Interviewer: Which surface of the outer membrane protein assembly factor BamE does this minibinder cover?

The target sequence is MKMWLAVLLVLGVSACATRPPIAPGQSAVQVRSEHGAPTRIIVLPGGGELWQYATQPFGTTFVQVKFDATGQVVETWDGLAADRLARIRPGMTVVQVIDQLGPQRSVEHFSLSGETVYDWNISNIGNPGTATYFNVHFRDEVVLRTSTTYEYPRDGRFFGGFGIGGGSGSGVGIGINIGIGTR

The starting binder is MTVTETDARVVEVPSSKADAWVLVITTDGVPYLIRAPPSALARLRVGDTVRLALDDDGEVVRFRIIRDN

Structure prediction before any mutation:
């Protein structure tokens, strides 16, 4: 019984992999039915709602859906789209950045500089096999600057790289000889 | 597996349509060769800072190009 139900559900679910985009005029019931429960709901002044769909650390989007007081979509956007990332400017607070970009993927603190860096996984269109991170550098809890990280994993068929020392063990396995003892 | 991160500066970027070795030097003066795909070769410039992730054997398991916006 349960195995056959699971098989039928899998076959039926493949047709649901492409859900309609969220559009102005849609009801909250429709959005929830097609896209699921939001990660967070913010009640707006005047009786509307802002629904947030957070996907970090593994996803690359932060879809936000604004509803008016009648429960209809009036606006939707991706907080991690390029034009939205460009709105992050020096002097913004941590709260302001999180409200716009959603929860971060990770945070790293640098004691010597006093910087704290939040990052988000973002779209890597045009860079298959890589990850791209948007970084916001804070000092004293305000934005100092932003940067972008392009991460390249090791090629699975070959070494990703190695150190070329002056003393020992260098040059193994790739046939490149830069000269052990170059000093 | 423990991963150690270290910063290095790009010294030489080959012109290649295939994966190629890029020469970088750490702040401690240790040269590394990193295997870079064509998309990275097109992005890398001499003088760029890259962050290397090294495994326990000293092999580069990934690298990052960090670019100010």
């Amino acid at each position: 019984m349960k195995m056959w139900l699971a098989v039928l559900l899998v076959l039926g679910v493949s047709a649901c992999a492409t859900r309609p985009p969220i559009a102005p005029g849609q009801s909250a019931v429709q959005v929830r039915s097609e896209h699921g429960a939001p990660t967070r709901i913010i009640v707006l002044p005047g009786g509307g709602e802002l629904w947030q769909y957070a996907t970090q650390p593994f996803g690359t989007t932060f879809v936000q859906v604004k509803f008016d007081a009648t429960g209809q979509v009036v606006e939707t956007w991706d907080g991690l789209a390029a034009d939205r990332l460009a709105r992050i400017r020096p002097g913004m607070t941590v709260v302001q950045v999180i409200d716009q970009l959603g929860p971060q993927r990770s945070v790293e603190h640098f004691s010597l500089s006093g910087e704290t860096v939040y990052d988000w996984n973002i779209s890597n269109i045009g860079n298959p096999g890589t990850a791209t991170y948007f970084n916001v550098h804070f000092r004293d809890e305000v934005v100092l600057r932003t940067s972008t990280t392009y991460e390249y994993p090791r090629d699975g068929r070959f070494f990703g790289g190695f150190g070329i020392g002056g003393g020992s063990g260098s040059g193994v396995g790739i046939g490149i000889n830069i000269g052990i003892g170059t000093r | 597996m423990t991963v150690t991160e270290t910063d290095a500066r790009v010294v030489e970027v080959p012109s290649s349509k295939a994966d190629a070795w890029v020469l970088v030097i750490t702040t401690d003066g240790v040269p590394y060769l990193i295997r870079a795909p064509p998309s990275a070769l097109a992005r890398l410039r001499v003088g760029d800072t890259v962050r290397l992730a090294l495994d326990d054997d000293g092999e580069v398991v990934r690298f990052r190009i960090i670019r100010d916006n």

Designer: It covers the target strand from R145 to P153, the loop after it, and a glycine-rich stretch around F159 to I164. The binder's fifth strand pairs with that target strand, backbone to backbone, and its helix rests on Y150 and Y152. Residues numbered up to 69 are the binder's, and those above 100 are the target's. Every structure and binding effect here is computed, not measured.

Interviewer: How do R43S and N69Q together affect the thermodynamic favourability of binding?

Designer: It is predicted to fall sharply. R43, on the helix, hydrogen-bonds to N127 and Y152 and lies against Y150, while the terminal N69 bonds to T146, S147 and T148. Serine is much shorter than arginine, and glutamine moves the amide outward. The variant has no reliable placement, so either substitution could be responsible.

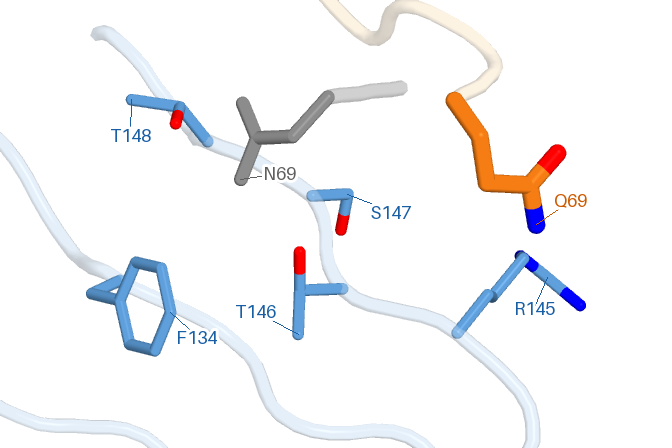
N69Q near target T146, S147 and T148, with the variant overlaid on the earlier pose, the old side chain gray, the new one orange and target residues blue. Only one of the repeated predictions is pictured each time, with dashes for its possible hydrogen bonds; some don't hold up in repeat predictions, and the text doesn't count them.

Interviewer: Is G58P better, worse or a tie?

Designer: Far worse, by prediction. G58 sits in a loop and only grazes F162 and G163, yet with proline no dependable pose emerges. Those faint contacts explain little; perhaps the loop needs a backbone shape that proline forbids.

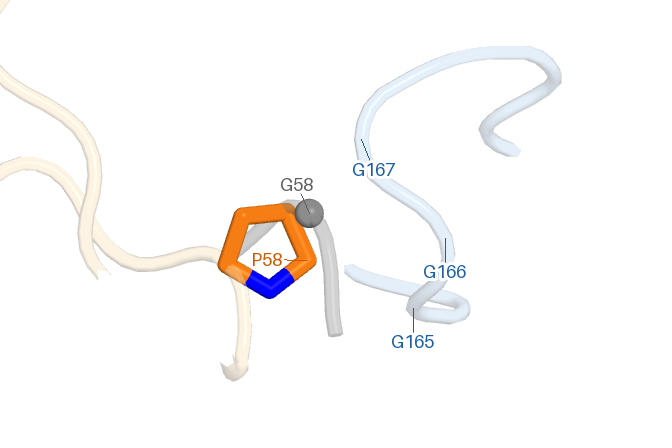
G58P with target G165, G166 and G167.

Interviewer: Do A40D and E59H leave affinity intact?

Designer: No, predicted affinity drops steeply. The helix's A40 nestles against Y152, and loop residue E59 forms a salt bridge with R154 and touches F159. The pair puts a charge beside an aromatic ring and removes one that complements R154. Either might explain why the variant finds no convincing pose.

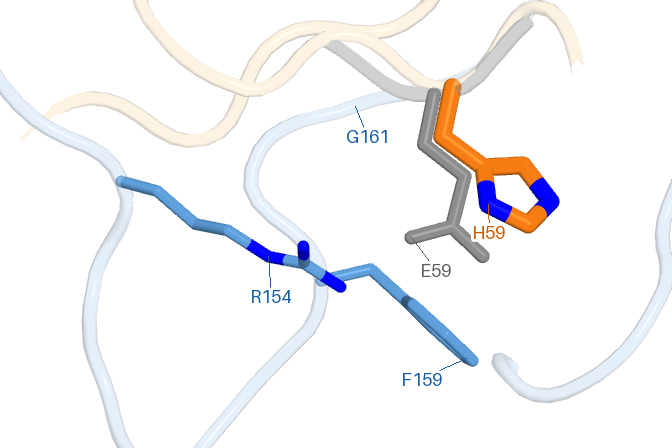
E59H near target R154, F159 and G161, with the variant overlaid on the earlier pose.

Interviewer: Is binding preserved with E5W and R67K?

Designer: Preserved and improved in the model, so this becomes the baseline. Position 5, on the first strand, goes from no stable contact to brushing E151. K67 keeps arginine's backbone bond to T148 and also leans on Y150, which I65 stops touching. This step cannot apportion the gain.

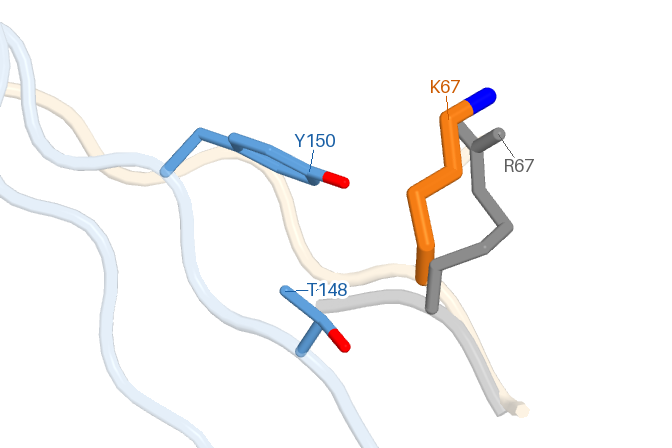
R67K with target T148 and Y150.

Interviewer: Which way does binding move with L23H and F63K?

Designer: Downward, in the prediction. On the second strand, L23 grazes I164, and histidine loses that touch. On the pairing strand, K63 retains phenylalanine's contacts with Y152 and adds a salt bridge to D155. But the binder shifts, and V61 loses its backbone bond to R154. The new charge pair may not repay a shortened strand pairing.

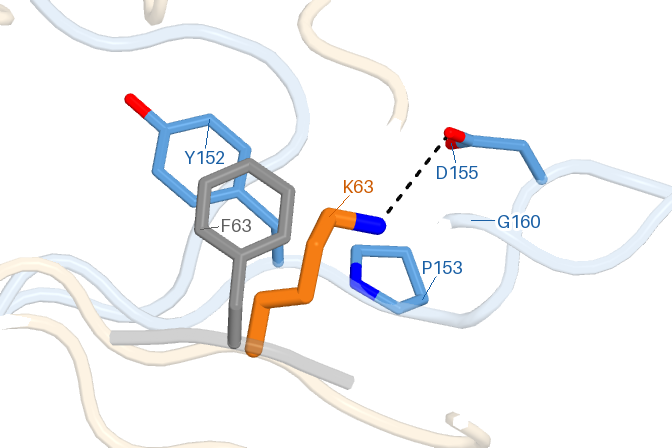
F63K with target Y152, P153, D155 and G160.

Interviewer: What does N69M do to the favourability of binding?

Designer: The computed favourability falls a long way, and the pose moves. Methionine keeps the backbone bond to T146 and still contacts T146 and S147, but it cannot make asparagine's side-chain hydrogen bonds to T146, T148 and the S147 backbone. As this substitution stands alone, I infer that those bonds matter.

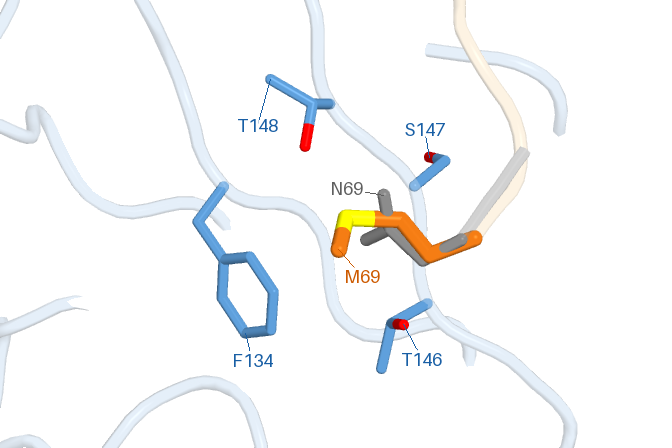
N69M with target F134, T146, S147 and T148.

Interviewer: How would you tag V3I with L33I?

Designer: A predicted tie, so the baseline stays. Loop position 3 has no lasting target contact either way. L33, on the third strand, has a backbone bond to F162 and rests against F162 and I164. In the shifted pose, I33 merely skims I176, while F63 picks up F159. The original grip on the glycine-rich stretch seems replaceable.

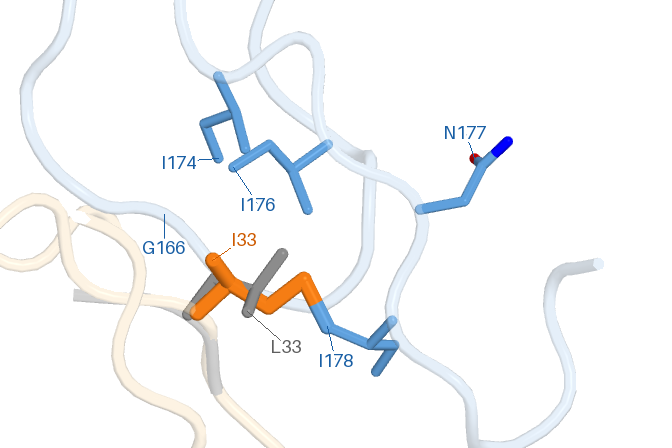
L33I near target I174, I176 and I178, with the old binder overlaid on the new pose.

Interviewer: Does affinity stay intact with W21D and K67Q?

Designer: Yes, modelled affinity is about the same, and the baseline is unchanged. The second strand's W21 lies against F159 and F162, and aspartate gives up both. Q67 keeps lysine's contacts with T148 and Y150. As the binder shifts, P31 leaves I164 and R43 gains a hydrogen bond to Y150, which may offset the losses.

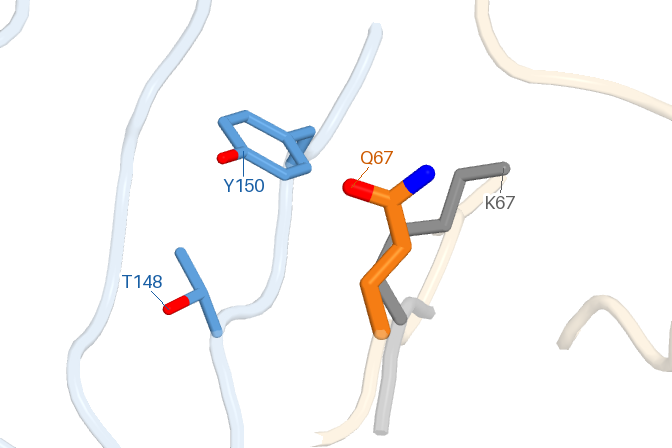
K67Q with target T148 and Y150.

Interviewer: Do V11K and I66T preserve binding?

Designer: They are predicted to improve it, and both are carried forward. Position 11, on the first strand, stays clear of the target. I66 simply rests on T149, whereas threonine hydrogen-bonds to it, keeping a branched shape that suits a strand. That is a plausible source of the gain, though V11K is not excluded. The pose also moves, and K67 comes off Y150.

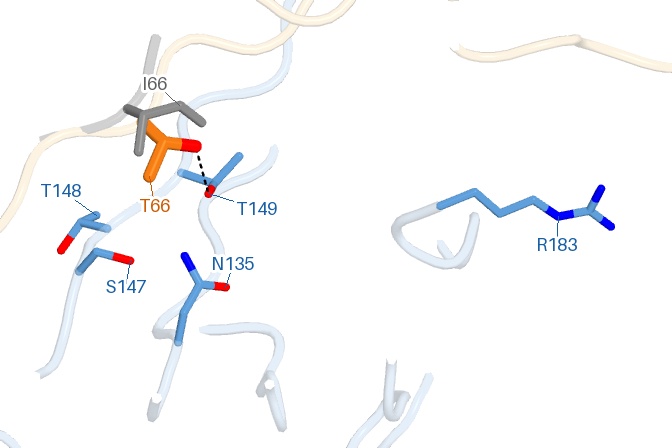
I66T with target N135, S147, T148 and T149.

Interviewer: In which direction do I65A and N69Q take binding?

Designer: Steeply downward, as modelled, with a shifted pose. A65 keeps the backbone bond to Y150 but loses isoleucine's contact with Y152. Q69 still bonds to T148 and the T146 backbone, yet loses the side-chain bonds to T146 and the S147 backbone. Both losses could contribute.

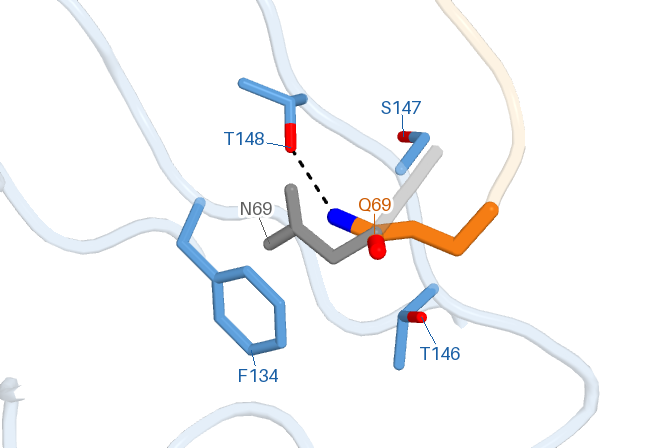
N69Q near target T146, S147 and T148, with the old binder overlaid on the new pose.

Interviewer: How does the favourability of binding respond to T66L and K67R?

Designer: It is expected to drop heavily. Leucine trades the hydrogen bond to T149 for simple contact, while R67 keeps the backbone bond to T148. The binder moves, gaining contacts with F162 and I164 but losing a salt bridge between R51 and E108. This fits a preference for threonine at 66, without isolating it.

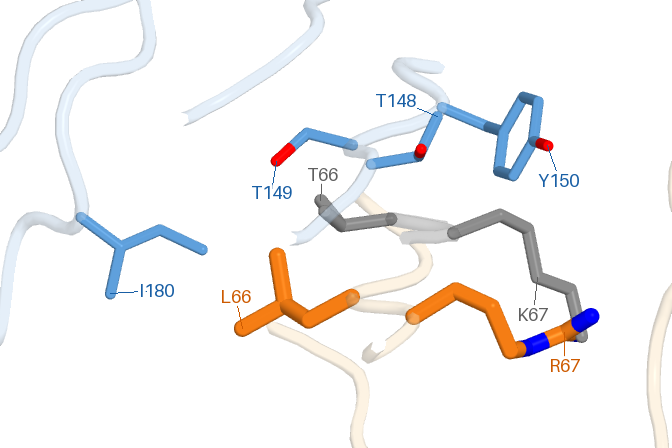
T66L and K67R near target T148, T149 and Y150, with the old binder overlaid on the new pose.

Interviewer: Better, worse or tie for R62G?

Designer: Better, by prediction, making it the baseline. On the pairing strand, R62 lies against E151 and P153 and forms a salt bridge with E151. Glycine only brushes Y152, P153, R154 and F159. However, the pose adjusts so that W5 and A53 meet F159, and V60 gains a backbone hydrogen bond to R154. Removing the long side chain apparently makes room for contacts worth more than the salt bridge.

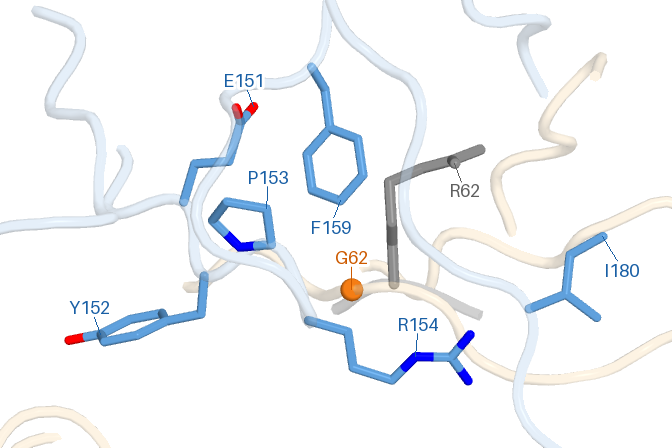
R62G with target E151, P153, R154 and F159.

Interviewer: Does I65N leave affinity intact?

Designer: No, computed affinity drops greatly. I65 bonds to the Y150 backbone and presses on Y152, and with asparagine there is no trustworthy pose. A polar amide is probably a poor replacement for a branched hydrocarbon against that ring.

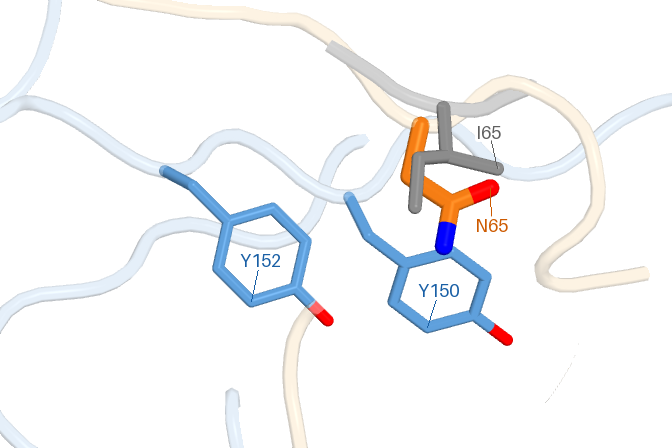
I65N near target Y150 and Y152, with the variant overlaid on the earlier pose.

Interviewer: Is binding preserved with E59D and I65Q?

Designer: No, it is predicted to be reduced, and the pose shifts. The shorter D59 loses the salt bridge to R154. Q65 keeps the backbone bond to Y150 but, like alanine, loses contact with Y152. Their separate costs are unknown.

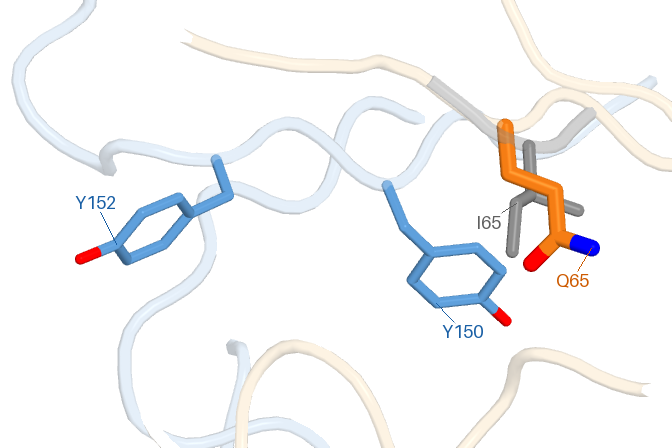
I65Q with target Y150 and Y152.

Interviewer: Which way does R43T move binding?

Designer: Downward, according to the model. Arginine reaches from the helix to lie on Y150 and hydrogen-bond to Y152, while threonine holds no lasting contact. Reach seems to matter here, which also fits the earlier serine variant.

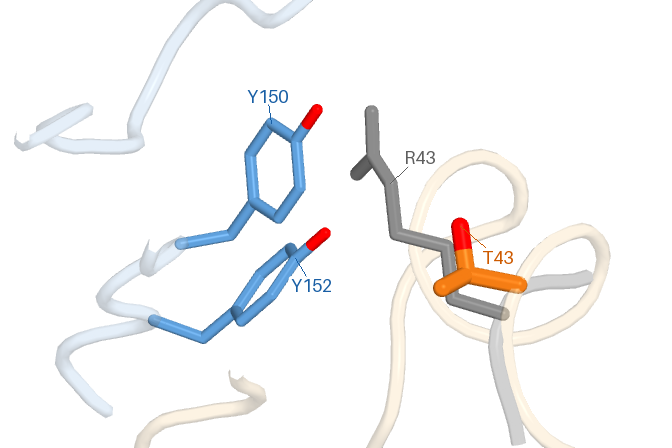
R43T with target Y150 and Y152.

Interviewer: How do W5P and A53Q affect the favourability of binding?

Designer: It falls substantially in the prediction. W5 and the fourth strand's A53 both touch F159; P5 loses the target, and Q53 just grazes E151. In the altered pose, V60 loses its bond to R154, despite W21 and P31 gaining contacts with F162 and I164. Proline may also disturb the first strand.

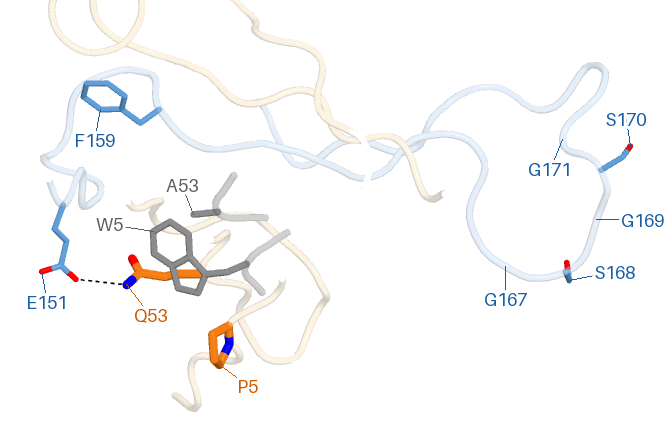
W5P and A53Q with target E151, F159 and the stretch from G167 to G171.

Interviewer: Which design comes out best overall?

Designer: The one carrying E5W, V11K, R62G, I66T and R67K. It is predicted to bind far better than the start, with a confidently modelled interface.

Its sequence is MTVTWTDARVKEVPSSKADAWVLVITTDGVPYLIRAPPSALARLRVGDTVRLALDDDGEVVGFRITKDN

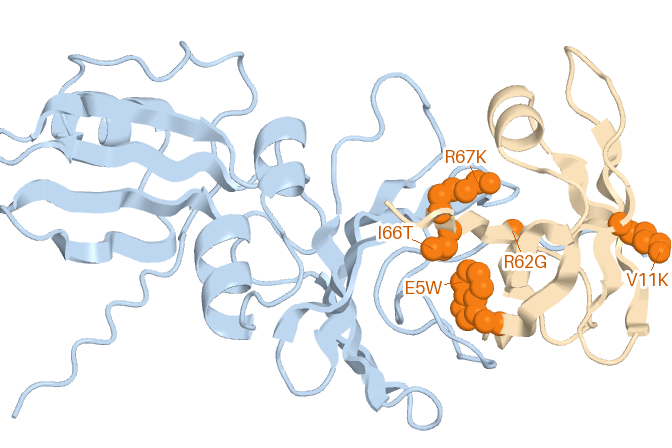
The whole final complex, with the target pale blue, the binder pale orange and side chains that differ from the start as orange spheres.

Interviewer: So what does this target want from a binder?

Designer: The predictions favour a strand whose positions 61, 63, 65, 67 and 69 pair with the target backbone from R154 to T146. Along it, they favour asparagine at 69 for its hydrogen bonds, isoleucine at 65 against Y152, and glycine over arginine at 62. From the helix, R43 supplies the reach to both tyrosines.

Paired substitutions give more tentative support to T66 beside T149, A40 and F63 on Y152, E59 opposite R154, and W5 and A53 around F159. R64 and D68 form salt bridges with E151 and R145, but neither is varied.

The predictions argue against proline at 58, short side chains at 43, small or polar ones at 65, and methionine or glutamine at 69. The starting contacts with F162 and I164 look more negotiable, and a salt bridge alone is no guarantee of better predicted binding.